Reading a greasy, lysine-fringed helical surface with a nanobody

The chemical problem here was a mixed surface. The target, a DUF6694 family lipoprotein from Proteus, offered a patch built mostly from helices, where leucine, methionine and phenylalanine side chains lay among lysines, with an aspartate near one edge. A binder had to cover the grease without stranding its own charges or crowding the lysines. The binder was a nanobody, a single antibody domain that reaches its target mainly through three loops, CDR1, CDR2 and CDR3. Every structure and every binding effect described here was computed; none was measured at the bench.

Both chains are numbered sequentially from their first residue. The target sequence was: MKKFLTVAVLSLFLIGCGEAKFKASSTDEIKQSMQLMKEELPAEQFAQLQKAVLKAMFEVGSTKGSDQEKQQLFKDKLDGKTAKEIIEMAEKK
The starting nanobody was: QVQLQESGGGLVQAGGSLRLSCAASGSISDYGIVGWYRQAPGKQREFVAISWDGVGDEAGSVKGRFTISRDNAKNTVYLQMNSLEPEDTAVYYCNVFEDLRNYWGQGTQVTVSA

Here is the predicted structure of the unmutated complex.
Amino acid sequence: MKKFLTVAVLSLFLIGCGEAKFKASSTDEIKQSMQLMKEELPAEQFAQLQKAVLKAMFEVGSTKGSDQEKQQLFKDKLDGKTAKEIIEMAEKK
Amino acid sequence: QVQLQESGGGLVQAGGSLRLSCAASGSISDYGIVGWYRQAPGKQREFVAISWDGVGDEAGSVKGRFTISRDNAKNTVYLQMNSLEPEDTAVYYCNVFEDLRNYWGQGTQVTVSA
């Protein structure tokens, strides 16, 4: 009986400590972030996240600048944010 | 280094269809971000379609008429263009966003006559 409670507490800690943050420093990190968030979110919210990230990519791609400047702008928009924050950012217009 | 080459453009009458292809010389990962942009004379380059993580999306002005797809094994991106209108006349550019860099093709001309 006590082992059952321990497993439940551990699961709650993993969920709370493991909440995904978007990492935008490389394509591999972007892919890993999207995969983790796909596992966290209902399908409808994940679709909103995908559209929000695509919007950010389009906005960055439309700016003038070097590849490095665009990479930094993309990071500034998304890096370290939760899925909820990214969705809310994109709904701002 | 990714090099991109578009093909499949040309002259078509309104209501017609074209399929654009974009061949990549390098490797594109399964979750790479690929897209199509276009630039009409005297206008800024604009978004047409993007495909990412197995999901495609198209700009509102072409939604339902254009479809992006990709064949990762061939490193090739496609844009199926149906129900073409004169307003779709532009140079179409393939774009790949990989390793936080944008790679662009040279463009292929699409001309839609009334």

The first step took two CDR2 mutations together, Ile50→Phe + Asp53→Ser. The starting design had no pose that could be trusted, so the old contacts of these residues could not be stated. In the Ile50→Phe + Asp53→Ser variant, the binder's hold on the target was predicted to be weaker, and the start remained the running best. The new side chains had no reliable placement either, so the contacts could not explain the drop.

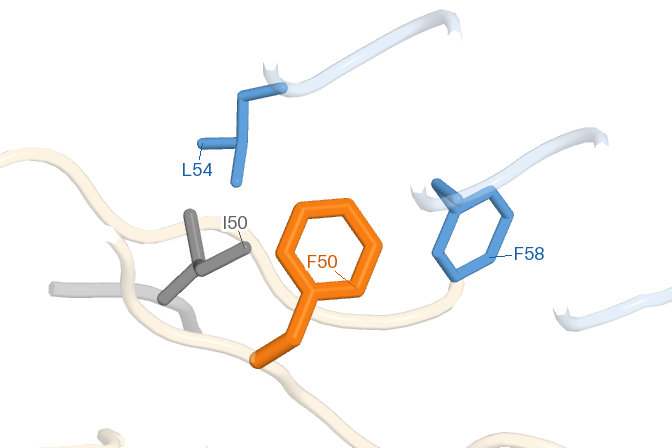
Close-up of Ile50→Phe, with the old side chain in gray, the new one in orange, and the target's Leu54 and Phe58 in blue. Only one of the repeated predictions is pictured each time, with dashes for its possible hydrogen bonds; some don't hold up in repeat predictions, and the text doesn't count them.

The next step paired Ile33→Phe in CDR1 with Phe97→Trp in CDR3, again from a start whose contacts could not be read. The double mutant was classed, by prediction, as affinity-enhancing, and it became the running best. Now contacts could be read: the binder's Phe33 lay against the target's Met57, and Trp97 against Lys70. Both mutations enlarged an apolar side chain, which probably suited this patch, though the gain belonged to the pair.

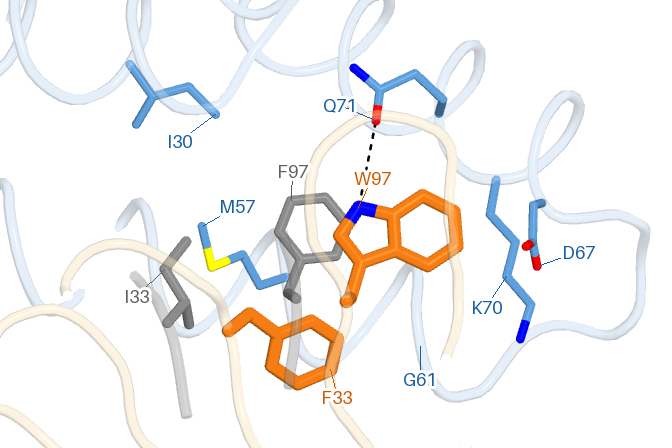
Close-up of Phe97→Trp and Ile33→Phe, with the target's Ile30, Met57, Gly61, Asp67, Lys70 and Gln71.

Then came Ile50→Tyr + Asn102→Arg. In the running best, Ile50 nestled against the target's Leu54 and Met57, while the backbone of Asn102, in CDR3, hydrogen-bonded to Asp67. The variant was expected to bind the target less tightly than the running best, so it was dropped. Tyr50 kept Leu54 but traded Met57 for Phe58, Arg102 moved against Gly61, and Trp97 lost Lys70. Arg102 also sat close to Lys70, and repulsion between the two positive charges may have contributed.

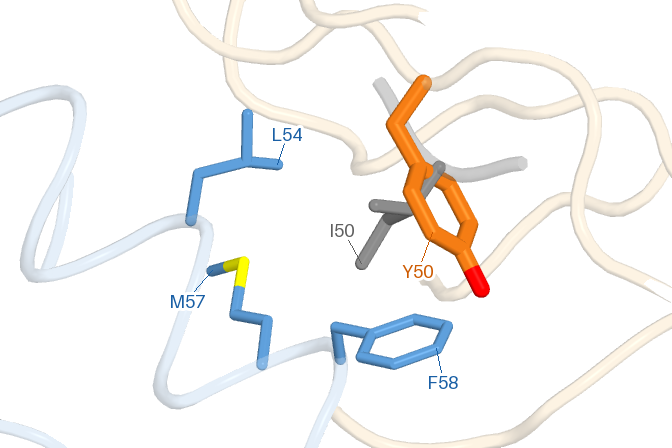
Close-up of Ile50→Tyr, with the target's Leu54, Met57 and Phe58.

The following step changed CDR1 twice, Ser29→Gly + Tyr31→Phe. Ser29 had only grazed the target's Thr27, whereas Tyr31 lay against Lys31 and Met34. A quick pass on the pair suggested, as a prediction, that it hurt binding, and the running best stood. Neither new residue had a placement worth trusting. Both mutations removed a hydroxyl, which may have mattered, but the contacts could not show how.

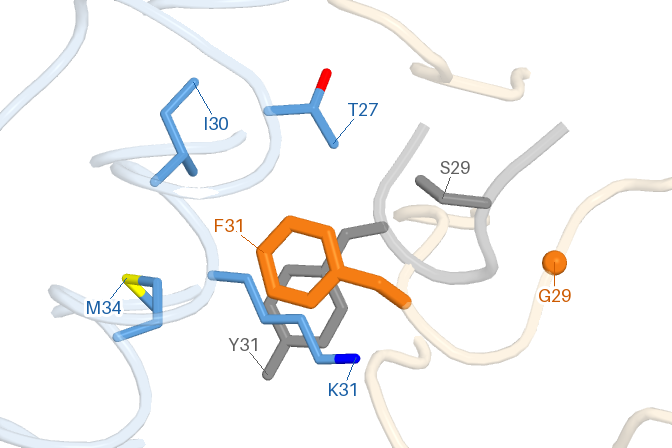
Close-up of Tyr31→Phe and Ser29→Gly, with the target's Thr27, Ile30, Lys31 and Met34.

In CDR2, the next pair was Gly56→Thr + Asp57→Tyr. Gly56 had made slight contact with the target's Lys51 and Leu54, and Asp57 had just reached Leu54. According to the structural model, the two together increased binding to the target, and they were carried forward. Thr56 still only brushed Leu54, but Tyr57 now covered Leu54, Lys55 and Phe58. A broad aromatic ring in place of a small acid was a likely reason, without proving that Thr56 was idle.

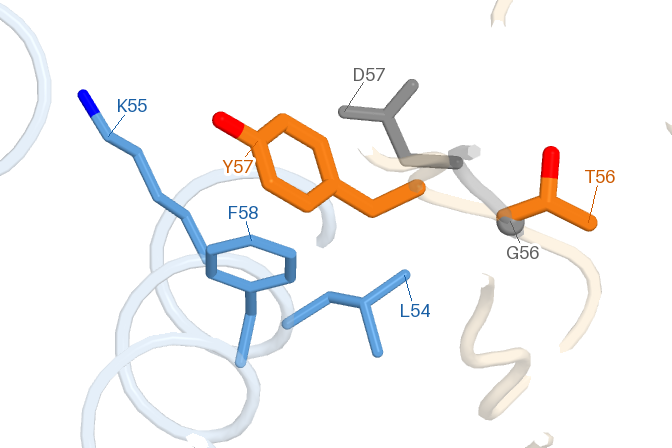
Close-up of Asp57→Tyr and Gly56→Thr, with the target's Leu54, Lys55 and Phe58.

A single mutation followed, Asn102→His, at the CDR3 residue resting against the target's Asp67. Predicted binding was about flat against the running best, which was kept. His102 still rested on Asp67, and Trp97 picked up Val60. Histidine, like asparagine, is polar and can hydrogen-bond, which may be why the aspartate tolerated the swap.

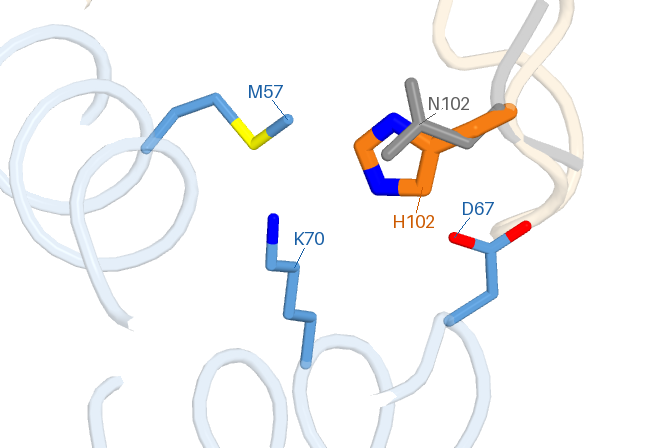
Close-up of Asn102→His, with the target's Met57, Asp67 and Lys70.

Next, Phe33→Tyr was combined with Glu98→Arg. Phe33 sat among the target's Leu54, Met57 and Phe74; Glu98, in CDR3, only skimmed Thr27. In this double variant, the binder's hold on the target was predicted to be weaker, and the running best was unchanged. Tyr33 lost Phe74, Arg98 found no lasting contact, and Tyr31 let go of Ile30, Lys31 and Met34. New contacts from Ile50 to Phe58, Trp52 to Met57 and Trp97 to Val60 did not make up for it. A hydroxyl placed in greasy surroundings may have been part of the cost.

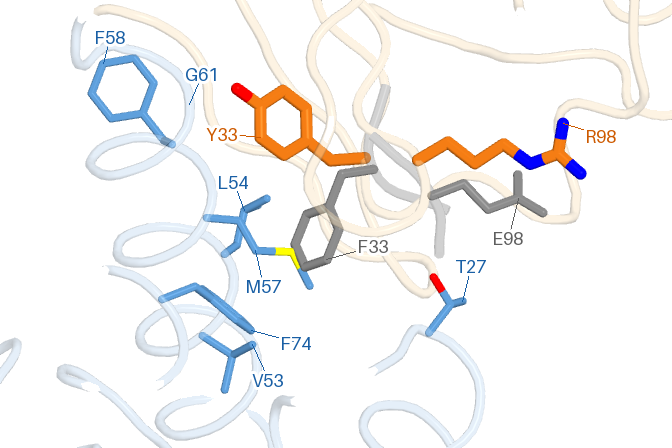
Close-up of Phe33→Tyr and Glu98→Arg, with the target's Thr27, Val53, Leu54, Met57, Phe58, Gly61 and Phe74.

The next step joined Gly32→Tyr in CDR1 to Leu100→Gly in CDR3. Gly32 had no lasting contact, while Leu100 leaned on the target's Ser25 and Gln71. The classification, again a prediction, was strongly affinity-enhancing, and the pair became the running best. Tyr32 now met Thr27, and Gly100 was left with light touches on Asp67 and Gln71. Ile50 gained Phe58 and Asp99 gained Ser26, although Tyr31 lost Ile30 and the backbone of Asp99 lost its hydrogen bond to Thr27. The leucine had been a greasy side chain against polar neighbors, so its removal may have cost little; how the gain divided was not settled.

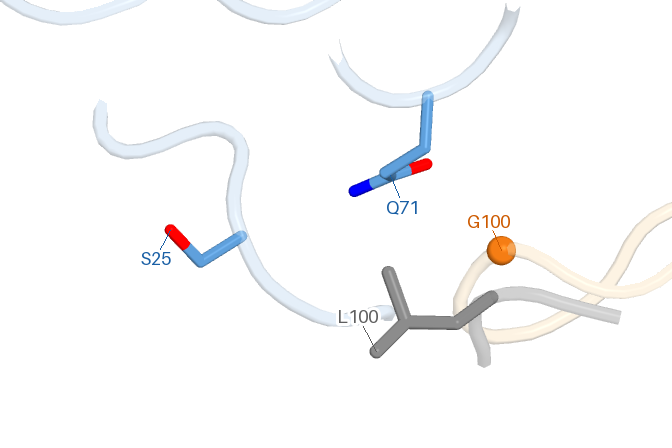
Close-up of Leu100→Gly, with the target's Ser25 and Gln71.

Tyr32→Gly + Glu98→Gln came next. Tyr32 rested on the target's Thr27, and Glu98 skimmed the same residue. This variant was predicted to bind the target less tightly than the running best, and it was set aside. Gly32 and Gln98 each kept only a faint contact with Thr27. Trp52 lost Leu54, Tyr57 lost Lys55, and Asp99 exchanged Ser26 for a backbone hydrogen bond to Thr27, while Trp97 gained Val60. Glycine has no side chain with which to cover anything, a plausible cause, though Glu98 had changed too.

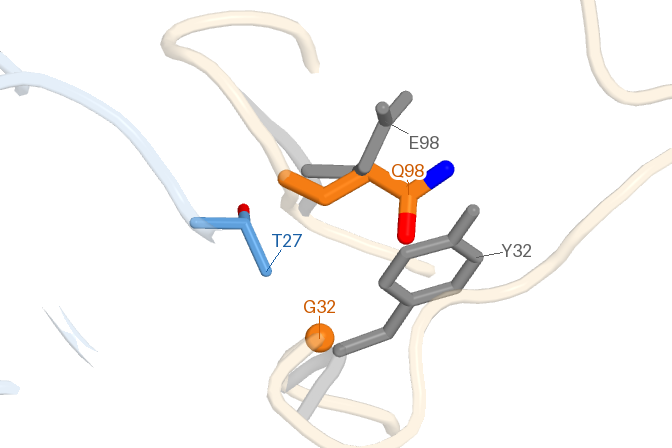
Close-up of Tyr32→Gly and Glu98→Gln, with the target's Thr27.

Ile50→Ser was then tried alone. Ile50 by now rested on the target's Leu54, Met57 and Phe58. A quick pass predicted that the mutation hurt binding, so isoleucine stayed. Ser50 merely grazed Leu54 and Phe58 and lost Met57. Nearby, Phe47 came away from Gly61, and Tyr37 rested on Gly61 but lost its hydrogen bond to that residue's backbone. A small polar side chain was probably a poor match for three greasy ones.

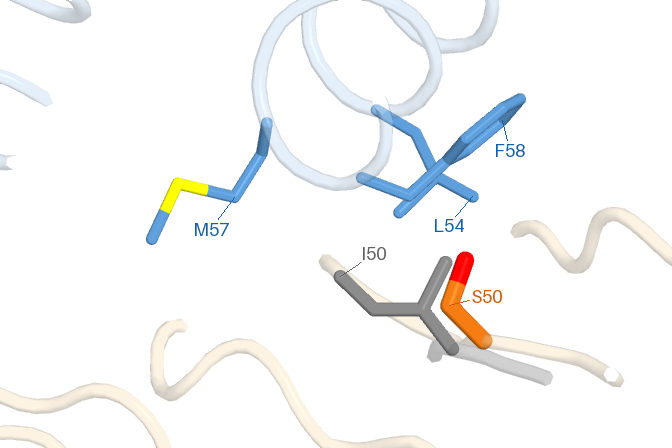
Close-up of Ile50→Ser, with the target's Leu54, Met57 and Phe58.

The next pair was Tyr31→His + Gly100→Val. Tyr31 lay on the target's Lys31 and Met34, and Gly100 just reached Asp67 and Gln71. According to the structural model, the pair decreased binding to the target, and neither mutation was kept. His31 held Lys31 but not Met34, Val100 settled on Gln71, and Asp99 lost Ser26. Histidine's smaller, more polar ring may have suited Met34 less well, but Val100 could share the blame.

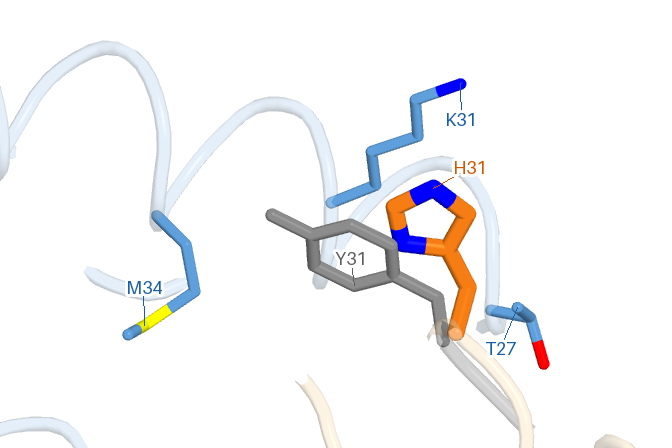
Close-up of Tyr31→His, with the target's Thr27, Lys31 and Met34.

Trp52→Ile, in CDR2, replaced a residue spread over the target's Ile30, Met34, Gln50, Val53 and Leu54. Predicted binding went down against the running best, and tryptophan was retained. Ile52 reached only Val53 and Leu54. Tyr31 lost Lys31 and Met34, Tyr32 swapped Thr27 for Ile30 and Lys31, and the backbone of Asp30 gained a hydrogen bond to Lys31. Isoleucine neither matched tryptophan's coverage nor brought a polar group of its own, which may explain the loss.

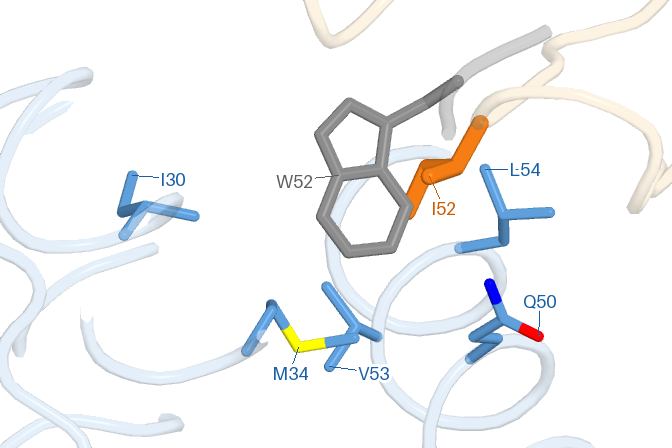
Close-up of Trp52→Ile, with the target's Ile30, Met34, Gln50, Val53 and Leu54.

Position 31 came up again in Tyr31→Leu + Asn102→Thr. Tyr31 still covered the target's Lys31 and Met34. Asn102 rested on Asp67 and hydrogen-bonded to it, once through its backbone and once more besides. In this variant, the binder's hold on the target was predicted to be weaker, and the running best remained. Leu31 touched Thr27 and Lys31 but not Met34, Tyr32 lost Thr27, and Thr102 kept both hydrogen bonds without the close packing. Losing the aromatic ring beside a lysine may have mattered, though the pair was not separated.

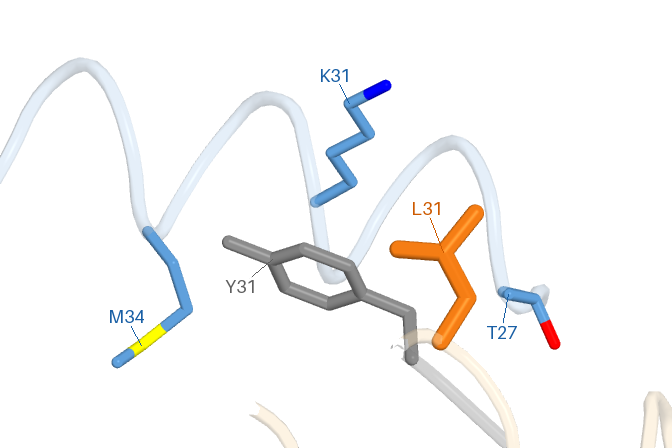
Close-up of Tyr31→Leu, with the target's Thr27, Lys31 and Met34.

Tyr57→Ile + Asn102→Asp followed. Tyr57 covered the target's Leu54, Lys55 and Phe58, and Asn102 had the same grip on Asp67 as before. The prediction classed this double mutant as strongly affinity-reducing, and it was discarded. Ile57 lost Phe58. Asp102 gave up every contact with Asp67 and formed a salt bridge with Lys70 instead. Phe33 lost Phe74, Tyr32 lost Thr27, and Tyr31 traded Met34 for Thr27 and Ile30, while the backbone of Gly100 gained a hydrogen bond to Gln71. Two like-charged acids facing each other may have outweighed the new salt bridge.

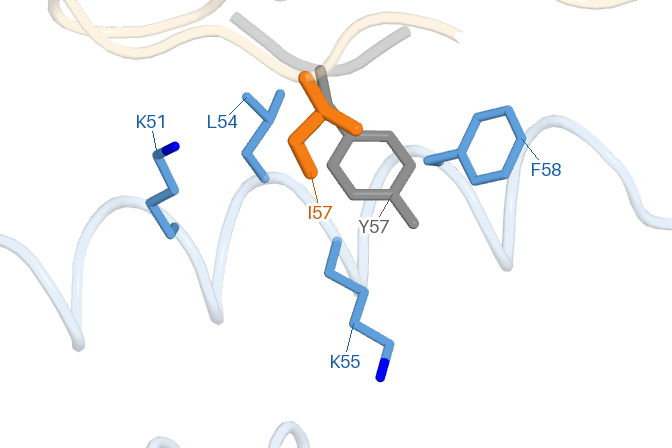
Close-up of Tyr57→Ile, with the target's Lys51, Leu54, Lys55 and Phe58.

The same stretch of CDR2 was revisited with Thr56→Ser + Tyr57→Leu. Thr56 made light contact with the target's Lys51 and Leu54, and Tyr57 covered Leu54, Lys55 and Phe58. The variant was expected to bind less tightly than the running best, which therefore stood. The backbone of Ser56 hydrogen-bonded to Lys51, but Leu57 lost Phe58, as did Ile50, and Tyr37 and Phe47 both lost Gly61. Leucine offers no aromatic ring to Phe58, a likely share of the cost.

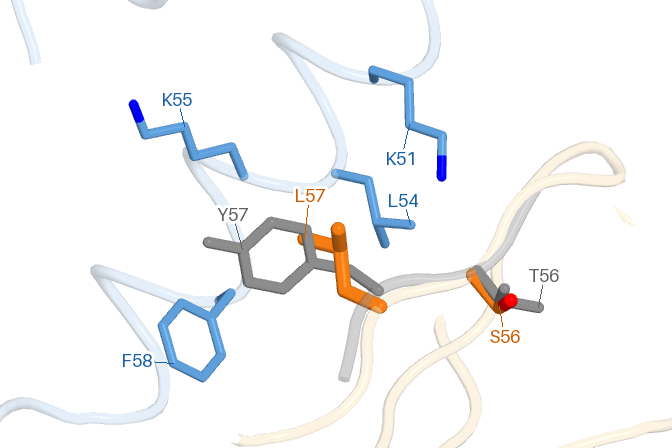
Close-up of Tyr57→Leu and Thr56→Ser, with the target's Lys51, Leu54, Lys55 and Phe58.

Asp53→Val was tested alone. Asp53 had hydrogen-bonded to the target's Gln50, through its backbone and a second time besides. A quick pass predicted that the mutation helped binding, and Val53 entered the running best. It rested on Gln50 with no hydrogen bond. The aspartate's charge had no positive partner among its contacts, so shedding it may have been worth more than the bonds.

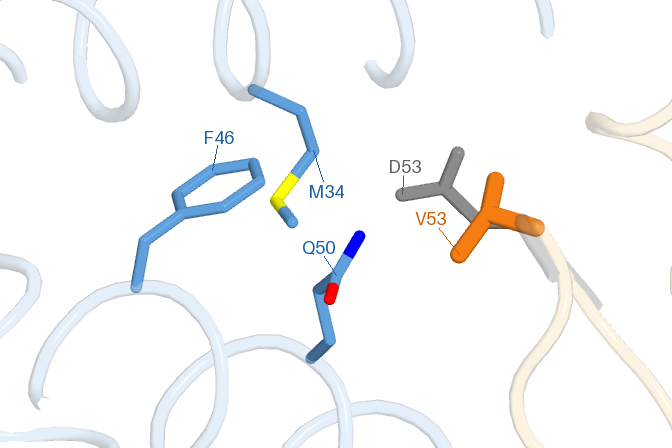
Close-up of Asp53→Val, with the target's Met34, Phe46 and Gln50.

The next step was Tyr32→Val + Trp52→Arg. Tyr32 rested on the target's Thr27, and Trp52 still spanned Ile30, Met34, Gln50, Val53 and Leu54. According to the structural model, the pair increased binding to the target, and it was carried forward. Yet Val32 only grazed Thr27, and Arg52 made light contact with Ile30, Lys31, Met34 and Leu54. Tyr31 lost Met34 and Val53 lost Gln50, while Ala59 gained Phe58. These contacts did not explain the gain.

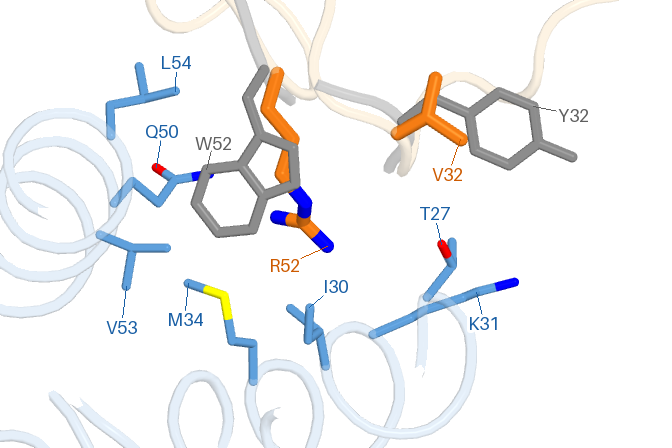
Close-up of Trp52→Arg and Tyr32→Val, with the target's Thr27, Ile30, Lys31, Met34, Gln50, Val53 and Leu54.

Ala59→Ile changed the CDR2 residue that had just met the target's Phe58. Predicted binding fell against the running best, and alanine was kept. Ile59 still lay against Phe58, so the contacts gave no clear reason; the extra bulk may simply have been unwelcome.

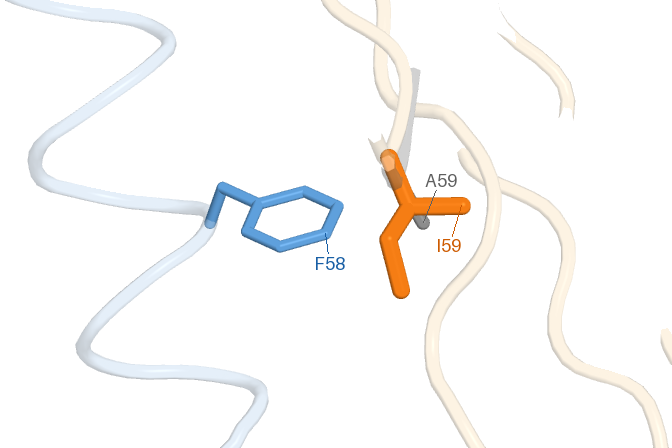
Close-up of Ala59→Ile, with the target's Phe58.

That was the last step. The overall best was therefore the variant that gained Tyr32→Val + Trp52→Arg, predicted to bind far better than the start, with a confident modelled interface. Its sequence was: QVQLQESGGGLVQAGGSLRLSCAASGSISDYVFVGWYRQAPGKQREFVAISRVGVTYEAGSVKGRFTISRDNAKNTVYLQMNSLEPEDTAVYYCNVWEDGRNYWGQGTQVTVSA

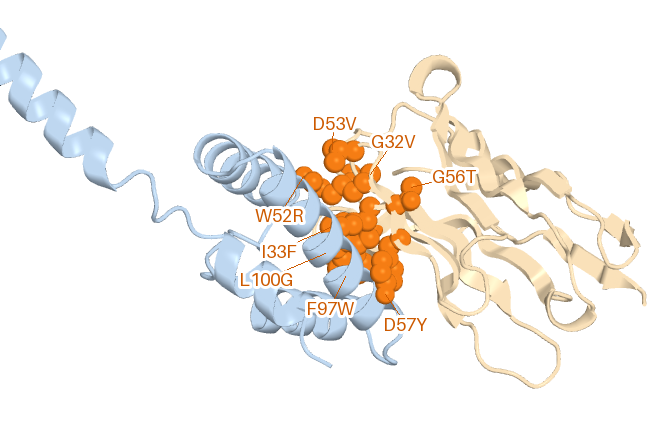
The whole final complex, with the target in pale blue, the binder in pale orange, and the side chains that differ from the start as orange spheres.

What, then, did this target want from a binder? The predictions favored a greasy center. Ile50 covered Leu54, Met57 and Phe58, and serine there, tested alone, was worse. Phe33 sat among Val53, Leu54, Met57 and Phe74, and tyrosine did less well there, though in a pair. Tyr57 covered Leu54, Lys55 and Phe58; isoleucine and leucine both lost Phe58, again in pairs. Trp97 spanned Met57, Asp67, Lys70 and Gln71. Ala59 was best left small.

Around that center, polar partners counted. Asn102 held Asp67, and histidine served about as well, but arginine and aspartate appeared in pairs that fared worse, so a charge there looked risky. Asp99 hydrogen-bonded to Thr27, and Tyr37 to the backbone of Gly61. Tyr31 stayed on Lys31, and none of its replacements came in a winning pair. At position 53, valine was favored over aspartate. Position 52 kept its doubt: isoleucine was worse than tryptophan, yet arginine came in with a gain that the contacts left unexplained. Position 100 seemed to prefer glycine, though it was never tested alone. In short, the predictions favored apolar and aromatic side chains over the central grease, neutral polar ones by Asp67, and no charge placed without a partner.